An arginine, flanked by a phenylalanine and a glycine, stands out on one face of our target, a bacterial mRNA interferase. The binder facing it is a nanobody. Every structure and outcome here comes from prediction, and none has been measured in an experiment.

Target: MTVGKPFRGVVVEVGFDPVVGHEQGKSRPCIVVQNDIGNRFSSTTIVVPLTDASHIKKPFPVYVLIRKGDGGLKKDSYALCDQVRVVDQQRFRGVYGTLAPANMSAVDQALRVSLGL

Starting nanobody: DVQLQESGGGLVQAGGSLRLSCAASGSIDDFLELGWWRQAPGKEREFVARILFAIIIKLADSVKGRFTISIDSAENTLALQMNRLKPEDTAVYYCFAKDNGDYWGQGTQVTVSS

Structure prediction before any mutation:
């Protein structure tokens, strides 16, 4: 396999709740932000969740607006760059696509602000 | 303009096995997601199995333990091994691939008689 790991900038559907019987746990789109060395050699990765922009009345400066279509997203979304989270790769439920470089650069900058770097 | 071509469908008695294959015009290793979906008459297309990043396998609950999804890099094909088939598995099976866009095969009919 020449391609076999999530990579930085990919948008994935991630499940966060335990699965019970035939029920699927809640899931949401997330951006993979872990570096690709970590993505290659770990069973976990680091993600930033995305939320429907219509649910955000007053976005914080570290929320990055990603328009519908970019990264395969079905609706305008905010990347919540202050809610960085580790997840096991087995929690991936699907793939949306790859974020455009300009939007990934905006996420990079928002992450630096969020983390005090 | 990725082209996907399914093969291996047909008529089989309940309890039997079939192996579906999907040939891709581009390298199958380059897709973010590969999978199988199915559609029975009068129903919506439903998820059967997928592979994310060539390593993360997800199966629908209804087929776990009976179906196996795999990639054959040497043959450049996606496969679905279907064992202990049931009449409820009767459907048109579609190969699916995703990179920047979504790509679907034309489908192959699987019919399971009781």
């Amino acid at each position: 396999m020449t391609v076999g790991k999530p990579f930085r900038g990919v948008v994935v559907e991630v499940g966060f709740d335990p699965v019970v019987g035939h029920e699927q746990g809640k899931s949401r789109p997330c951006i993979v932000v872990q570096n690709d060395i970590g993505n290659r050699f770990s069973s976990t990765t680091i993600v930033v969740p995305l939320t429907d922009a219509s649910h955000i009345k007053k976005p914080f400066p570290v929320y990055v607006l990603i328009r519908k279509g970019d990264g395969g997203l079905k609706k305008d979304s905010y990347a919540l760059c202050d809610q960085v989270r580790v997840v096991d790769q087995q929690r991936f439920r699907g793939v949306y696509g790859t974020l455009a470089p300009a939007n990934m650069s905006a996420v990079d900058q928002a992450l630096r602000v969020s983390l005090g770097l | 303009d990725v082209q996907l071509q399914e093969s291996g469908g047909g008529l089989v008695q309940a309890g039997g096995s079939l192996r579906l294959s999907c040939a891709a015009s581009g390298s199958i290793d380059d897709f973010l997601e590969l999978g199988w979906w199915r559609q029975a008459p009068g129903k919506e297309r439903e998820f059967v199995a997928r592979i994310l990043f060539a390593i993360i396998i997800k199966l629908a609950d209804s087929v776990k333990g009976r179906f196996t999804i795999s990639i054959d890099s040497a043959e450049n094909t996606l496969a679905l091994q279907m064992n202990r088939l049931k009449p409820e598995d009767t459907a048109v099976y579609y190969c699916f691939a995703k990179d920047n866009g979504d790509y679907w095969g034309q489908g192959t009919q699987v019919t399971v008689s009781s």

Residues are numbered sequentially along each chain, without an antibody scheme. The starting nanobody is the current lead until a mutant displaces it.

## Leucine at 53

The binder's Phe53, in CDR2, rests against the target's Lys5, Pro6, Val10, Val12, Phe92 and Val95. What happens when we change phenylalanine 53 to leucine?

Result: The mutant is predicted to bind far more weakly, and it has no reliable pose. In this design, the interface may depend on the ring's broad reach.

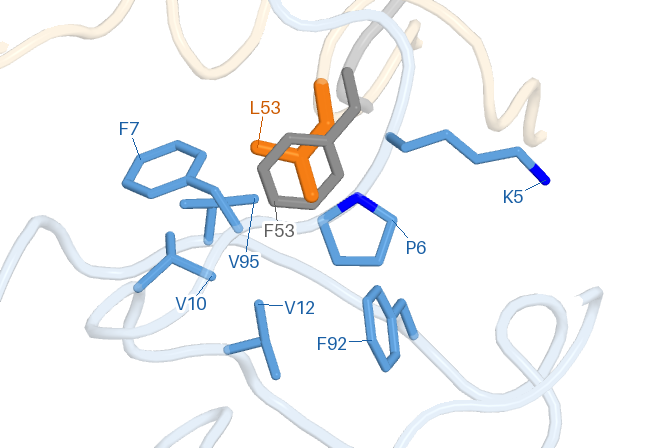
Phenylalanine 53 (gray) to leucine (orange), with target residues in blue, including Val10, Phe92 and Val95. Dashes in these pictures mark polar contacts in a single prediction; the description keeps to bonds found in a majority of the models.

## Phenylalanine at 54

Next door, the binder's Ala54 only grazes the target's Gly4. What does changing alanine 54 to phenylalanine do?

Result: This is computed to be unfavorable. The ring reaches the target's Met1 and binder Glu33 gains a backbone hydrogen bond to target Val95, but binder Leu52 loses Val95. The added bulk may shift the loop.

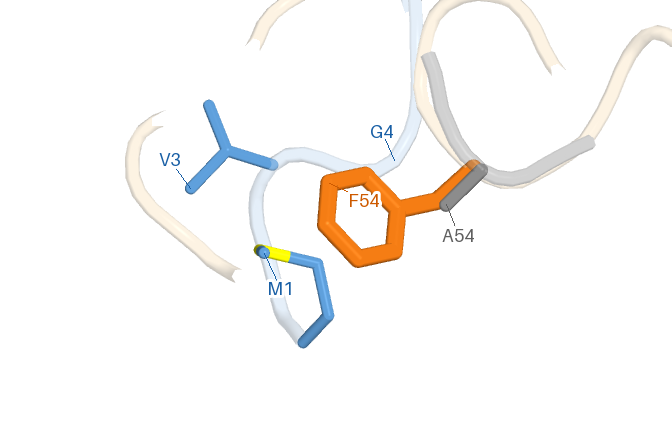
Alanine 54 to phenylalanine, beside target Met1, Val3 and Gly4.

## Isoleucine at 54

How does a branched side chain, alanine 54 to isoleucine, fare at that same light contact with target Gly4?

Result: The mutant is predicted to bind more weakly, although isoleucine now packs against Gly4. Closer contact with the target's N-terminal loop apparently does not repay the extra size.

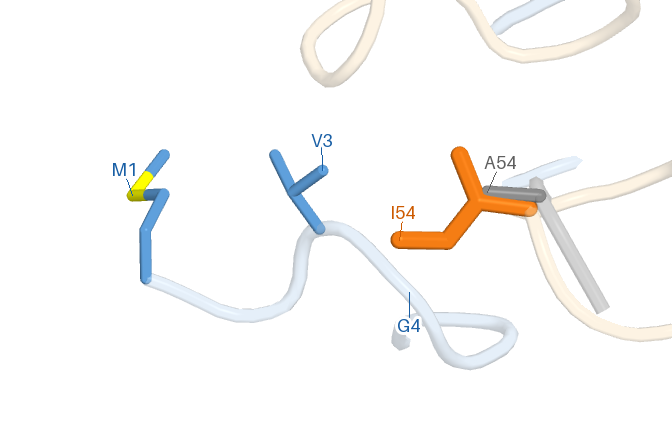
Alanine 54 to isoleucine, near target Met1, Val3 and Gly4.

## Tryptophan at 32

In CDR1, the binder's Leu32 lies against the target's Phe7 and Val95. What follows from changing leucine 32 to tryptophan?

Result: Predicted binding is about the same. Tryptophan keeps both partners and adds target Gly97 and Thr98, while binder Leu52 and Lys98 lose target Val95, and binder Ile55 loses target Gly4. Gains and losses probably cancel.

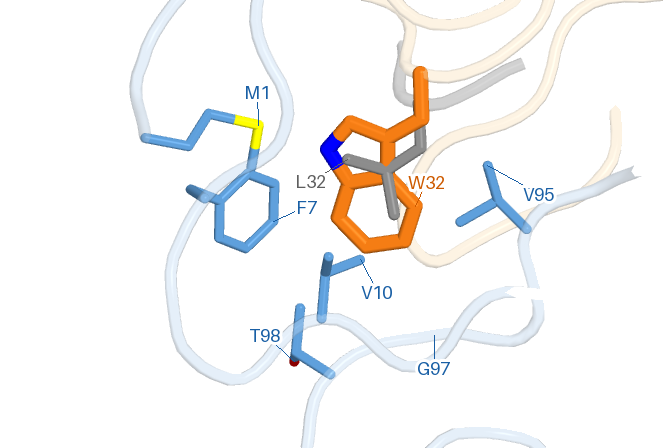
Leucine 32 to tryptophan, among target Phe7, Val95, Gly97 and Thr98.

## Tyrosine at 54

Return to the binder's Ala54, brushing target Gly4. What should we expect from alanine 54 to tyrosine?

Result: The replacement is computed to be strongly unfavorable. Tyrosine only skims target Val3 and Gly4, and binder Ile55 loses Gly4, although binder Glu33 bonds to the target's Val95 backbone. Together, these mutants suggest that position 54 suits a small residue.

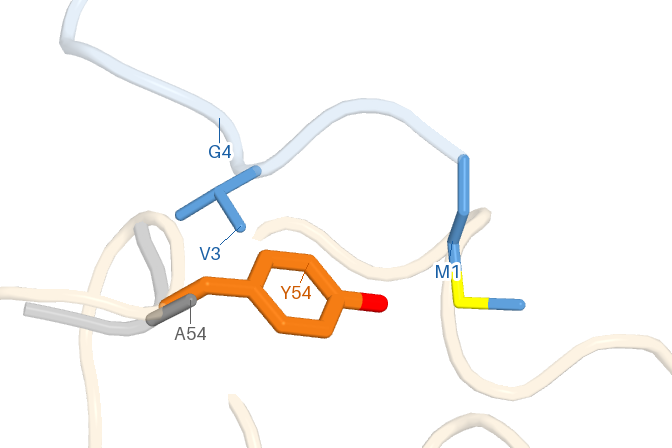
Alanine 54 to tyrosine, with target Met1, Val3 and Gly4.

## Lysine at 50

The binder's Arg50, in CDR2, hydrogen-bonds to the backbone of the target's Arg93. How does arginine 50 to lysine compare?

Result: This mutant is predicted to bind more tightly and becomes the current lead. Lysine keeps the bond. Binder Glu33 and Lys58 gain backbone hydrogen bonds to target Val95 and Phe92, respectively, while binder Leu52 loses Val95. The slimmer side chain may let its neighbors settle differently.

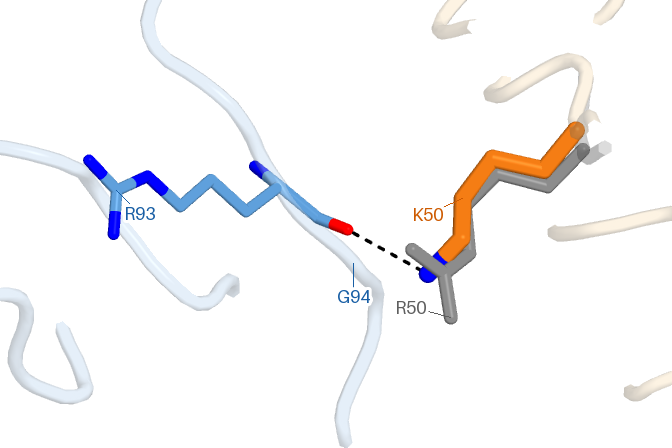
Arginine 50 to lysine, facing target Arg93 and Gly94.

## Positions 55, 58 and 100

In CDR2, binder Ile55 touches target Gly4 and Lys5, and binder Lys58 bonds to the backbone of target Gln90 and Phe92. Binder Asn100, in CDR3, has no lasting contact. What if we combine isoleucine 55 to lysine, lysine 58 to leucine and asparagine 100 to aspartate?

Result: The combination is computed to be favorable, and all three are carried forward. Lys55 hydrogen-bonds to target Gln89, Leu58 packs against target Arg93, and Asp100 grazes target Thr98. Binder Lys98 also gains a bond to the target's Tyr96 backbone. Removing a positive charge near Arg93 could help, but we cannot credit any single replacement.

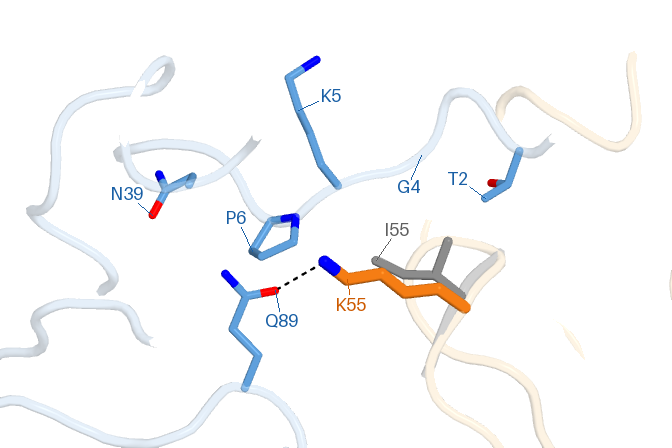
Isoleucine 55 to lysine, with target Gly4, Lys5, Asn39 and Gln89.

## Glutamate at 50

The binder's Lys50 bonds to the backbone of target Arg93. What comes of reversing the charge, lysine 50 to glutamate?

Result: Far weaker binding is predicted. Glutamate scarcely reaches target Arg93 and Gly94, and binder Leu52 loses Arg93. An acid might seem a natural partner for arginine, but the bond here is likely to a backbone carbonyl, which needs a donor that glutamate lacks.

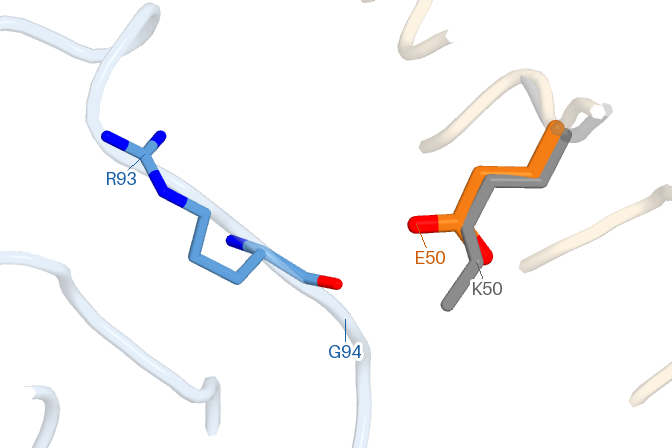
Lysine 50 to glutamate, opposite target Arg93 and Gly94.

## Arginine at 53

The binder's Phe53 still covers target Lys5, Pro6, Val10, Val12, Phe92 and Val95. What is the effect of phenylalanine 53 to arginine?

Result: It is computed to be highly unfavorable, and no dependable pose emerges. Burying a charge in this largely nonpolar patch is probably costly.

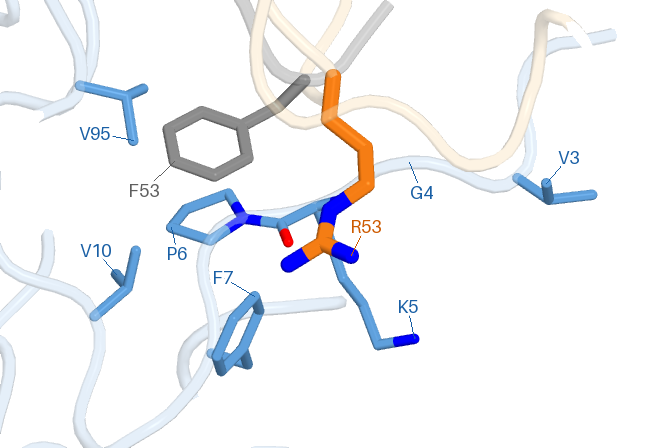
Phenylalanine 53 to arginine, laid onto the earlier design's pose near target Phe7, Val10 and Val95.

## Methionine at 58

The binder's Leu58 leans on the target's Arg93. Where does leucine 58 to methionine take us?

Result: The mutant is predicted to bind more weakly. Methionine keeps the contact, but binder Lys98 loses its bond to the target's Tyr96 backbone. A flexible, unbranched chain may hold its place less firmly.

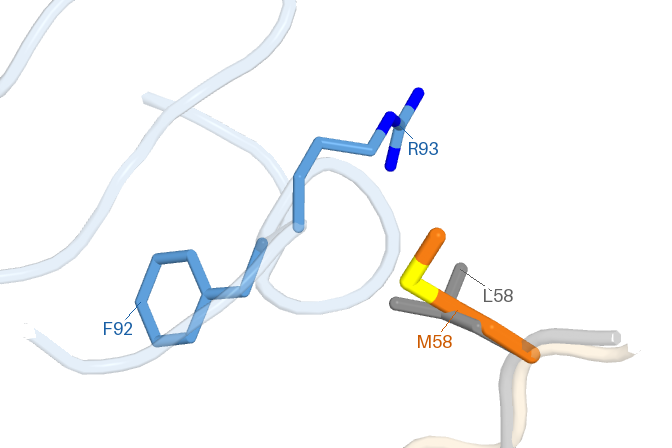
Leucine 58 to methionine, beside target Phe92 and Arg93.

## Leucine at 53 in the current lead

The binder's Phe53 has its original target partners, including Lys5, Pro6, Val10 and Val12, but the lead now differs from the start at 50, 55, 58 and 100. What does phenylalanine 53 to leucine do here?

Result: This time it is computed to be favorable, and the mutant becomes the current lead. Leucine nestles among target Phe7, Val10, Phe92 and Val95. Binder Leu32 trades target Phe7 for Lys5 and Gly97, binder Leu52 regains target Val95, and binder Lys98 loses its bond to target Tyr96. The intervening replacements presumably support a repacking that the starting design could not, so a replacement's value depends on its background.

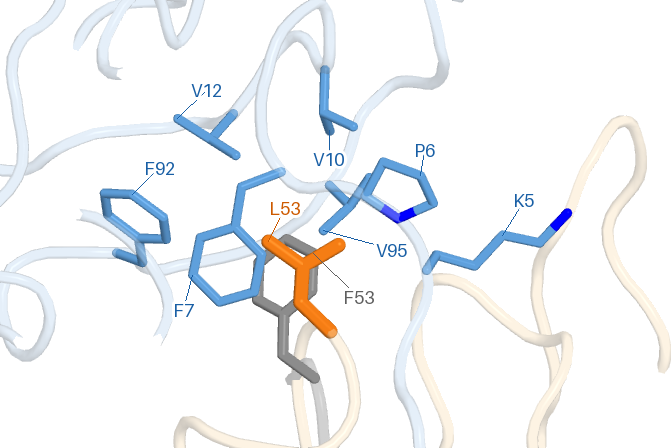
Phenylalanine 53 to leucine, amid target Phe7, Val10, Phe92 and Val95.

## Arginine at 50

With binder Lys50 still bonded to the target's Arg93 backbone, what happens on reverting lysine 50 to arginine?

Result: The replacement is computed to be neutral, and lysine stays. Arginine makes the same bond, though binder Glu33 and Leu53 lose target Val95. Either donor seems to serve, and lysine's earlier advantage evidently depends on context.

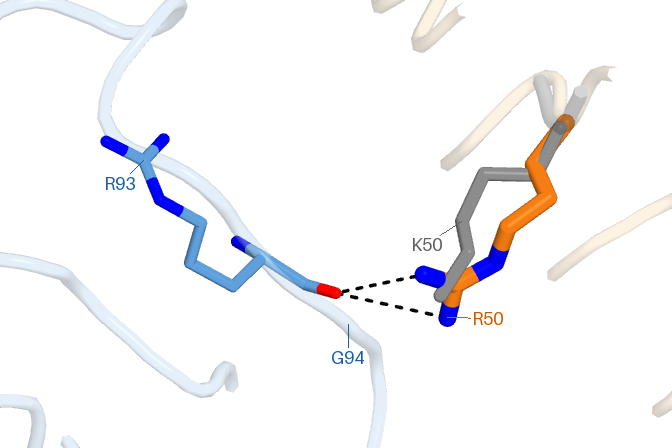
Lysine 50 to arginine, next to target Arg93 and Gly94.

## Leucine at 31

The binder's Phe31, in CDR1, makes no consistent contact with the target. What about phenylalanine 31 to leucine?

Result: Predicted binding is essentially unchanged. Leucine also stays clear of the target, which probably explains the indifference.

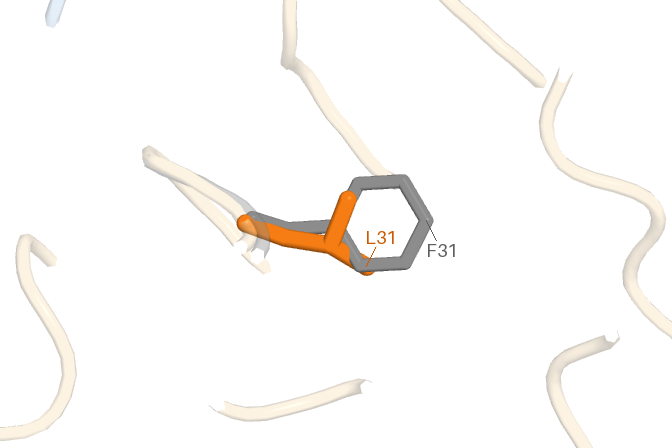
Phenylalanine 31 to leucine, with no target residue close enough to draw.

## Isoleucine at 58

Binder Leu58 rests on target Arg93. How does moving the branch, leucine 58 to isoleucine, play out?

Result: The mutant is predicted to bind about equally well, and leucine stays. Isoleucine keeps Arg93, while binder Glu33 and Leu53 lose target Val95, and binder Ile56 loses target Phe7. Either branched shape appears to suit the arginine's hydrocarbon stem.

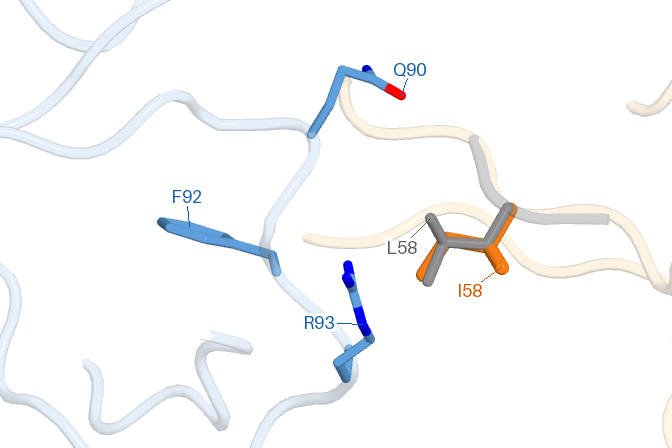
Leucine 58 to isoleucine, near target Gln90, Phe92 and Arg93.

## Leucine at 56

The binder's Ile56, in CDR2, contacts the target's Phe7, Gln89 and Phe92. What do we get from isoleucine 56 to leucine?

Result: The mutant is predicted to bind much more weakly. Leucine keeps Gln89 and Phe92 but loses Phe7. Binder Leu53 slides from target Phe7 and Val10 to Lys5 and Pro6, and binder Leu32 swaps Lys5 for Phe7. Isoleucine's shape seems to hold this cluster in register.

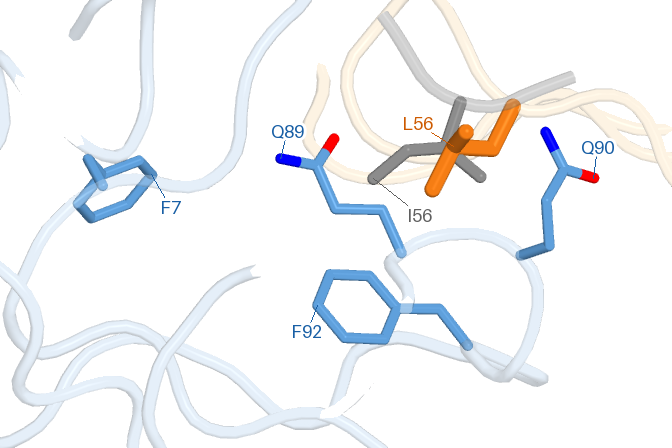
Isoleucine 56 to leucine, among target Phe7, Gln89 and Phe92.

## Serine at 30

In CDR1, the binder's Asp30 lightly touches the target's Lys5. What does aspartate 30 to serine change?

Result: This is computed to be neutral, so aspartate remains. Serine touches Lys5 just as lightly, suggesting that the opposite charges contribute little.

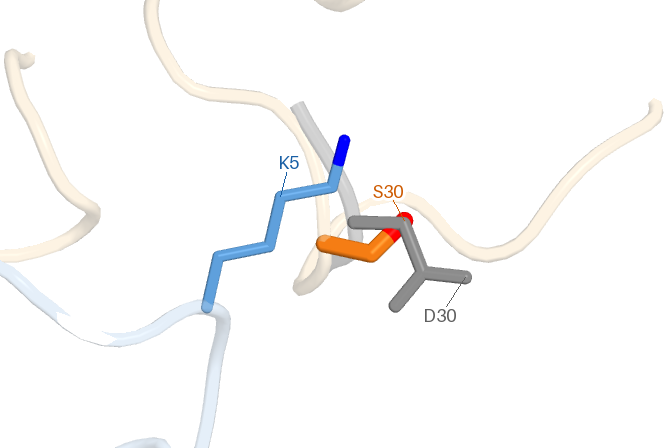
Aspartate 30 to serine, beside target Lys5.

## What the target wants

The best design carries Lys50, Leu53, Lys55, Leu58 and Asp100. It is predicted to bind far more tightly than the start, with a confidently modelled interface.

Final nanobody: DVQLQESGGGLVQAGGSLRLSCAASGSIDDFLELGWWRQAPGKEREFVAKILLAKIILLADSVKGRFTISIDSAENTLALQMNRLKPEDTAVYYCFAKDDGDYWGQGTQVTVSS

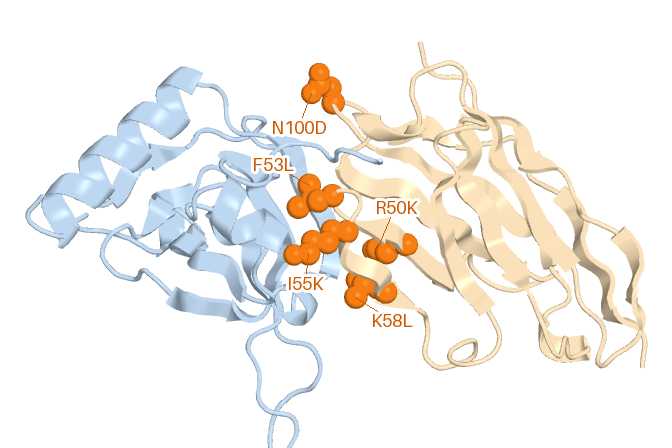
The final complex, with the target pale blue, the binder pale orange and the replaced side chains as orange spheres.

The predictions favor a nonpolar core in which binder Leu32, Leu52, Leu53 and Ile56 together cover the target's Phe7, Val10, Phe92 and Val95. Shape matters there: they favor isoleucine at 56, and leucine at 53 only alongside the earlier replacements.

Around that core, they favor lysine or arginine at 50 to bond with the target's Arg93 backbone, and leucine or isoleucine at 58 to pack against that residue. Binder Lys55, never tested alone, ends up hydrogen-bonding to target Gln89 and the backbone of Asn39, Arg40 and Ser42. Binder Glu33 bonds to the target's Val95 backbone, and binder Lys98 rests on Val95 and Tyr96.

Binder positions 30, 31 and 32 tolerate the replacements tried. The predictions disfavor bulk at 54, an acid at 50, arginine at 53, leucine at 56 and methionine at 58.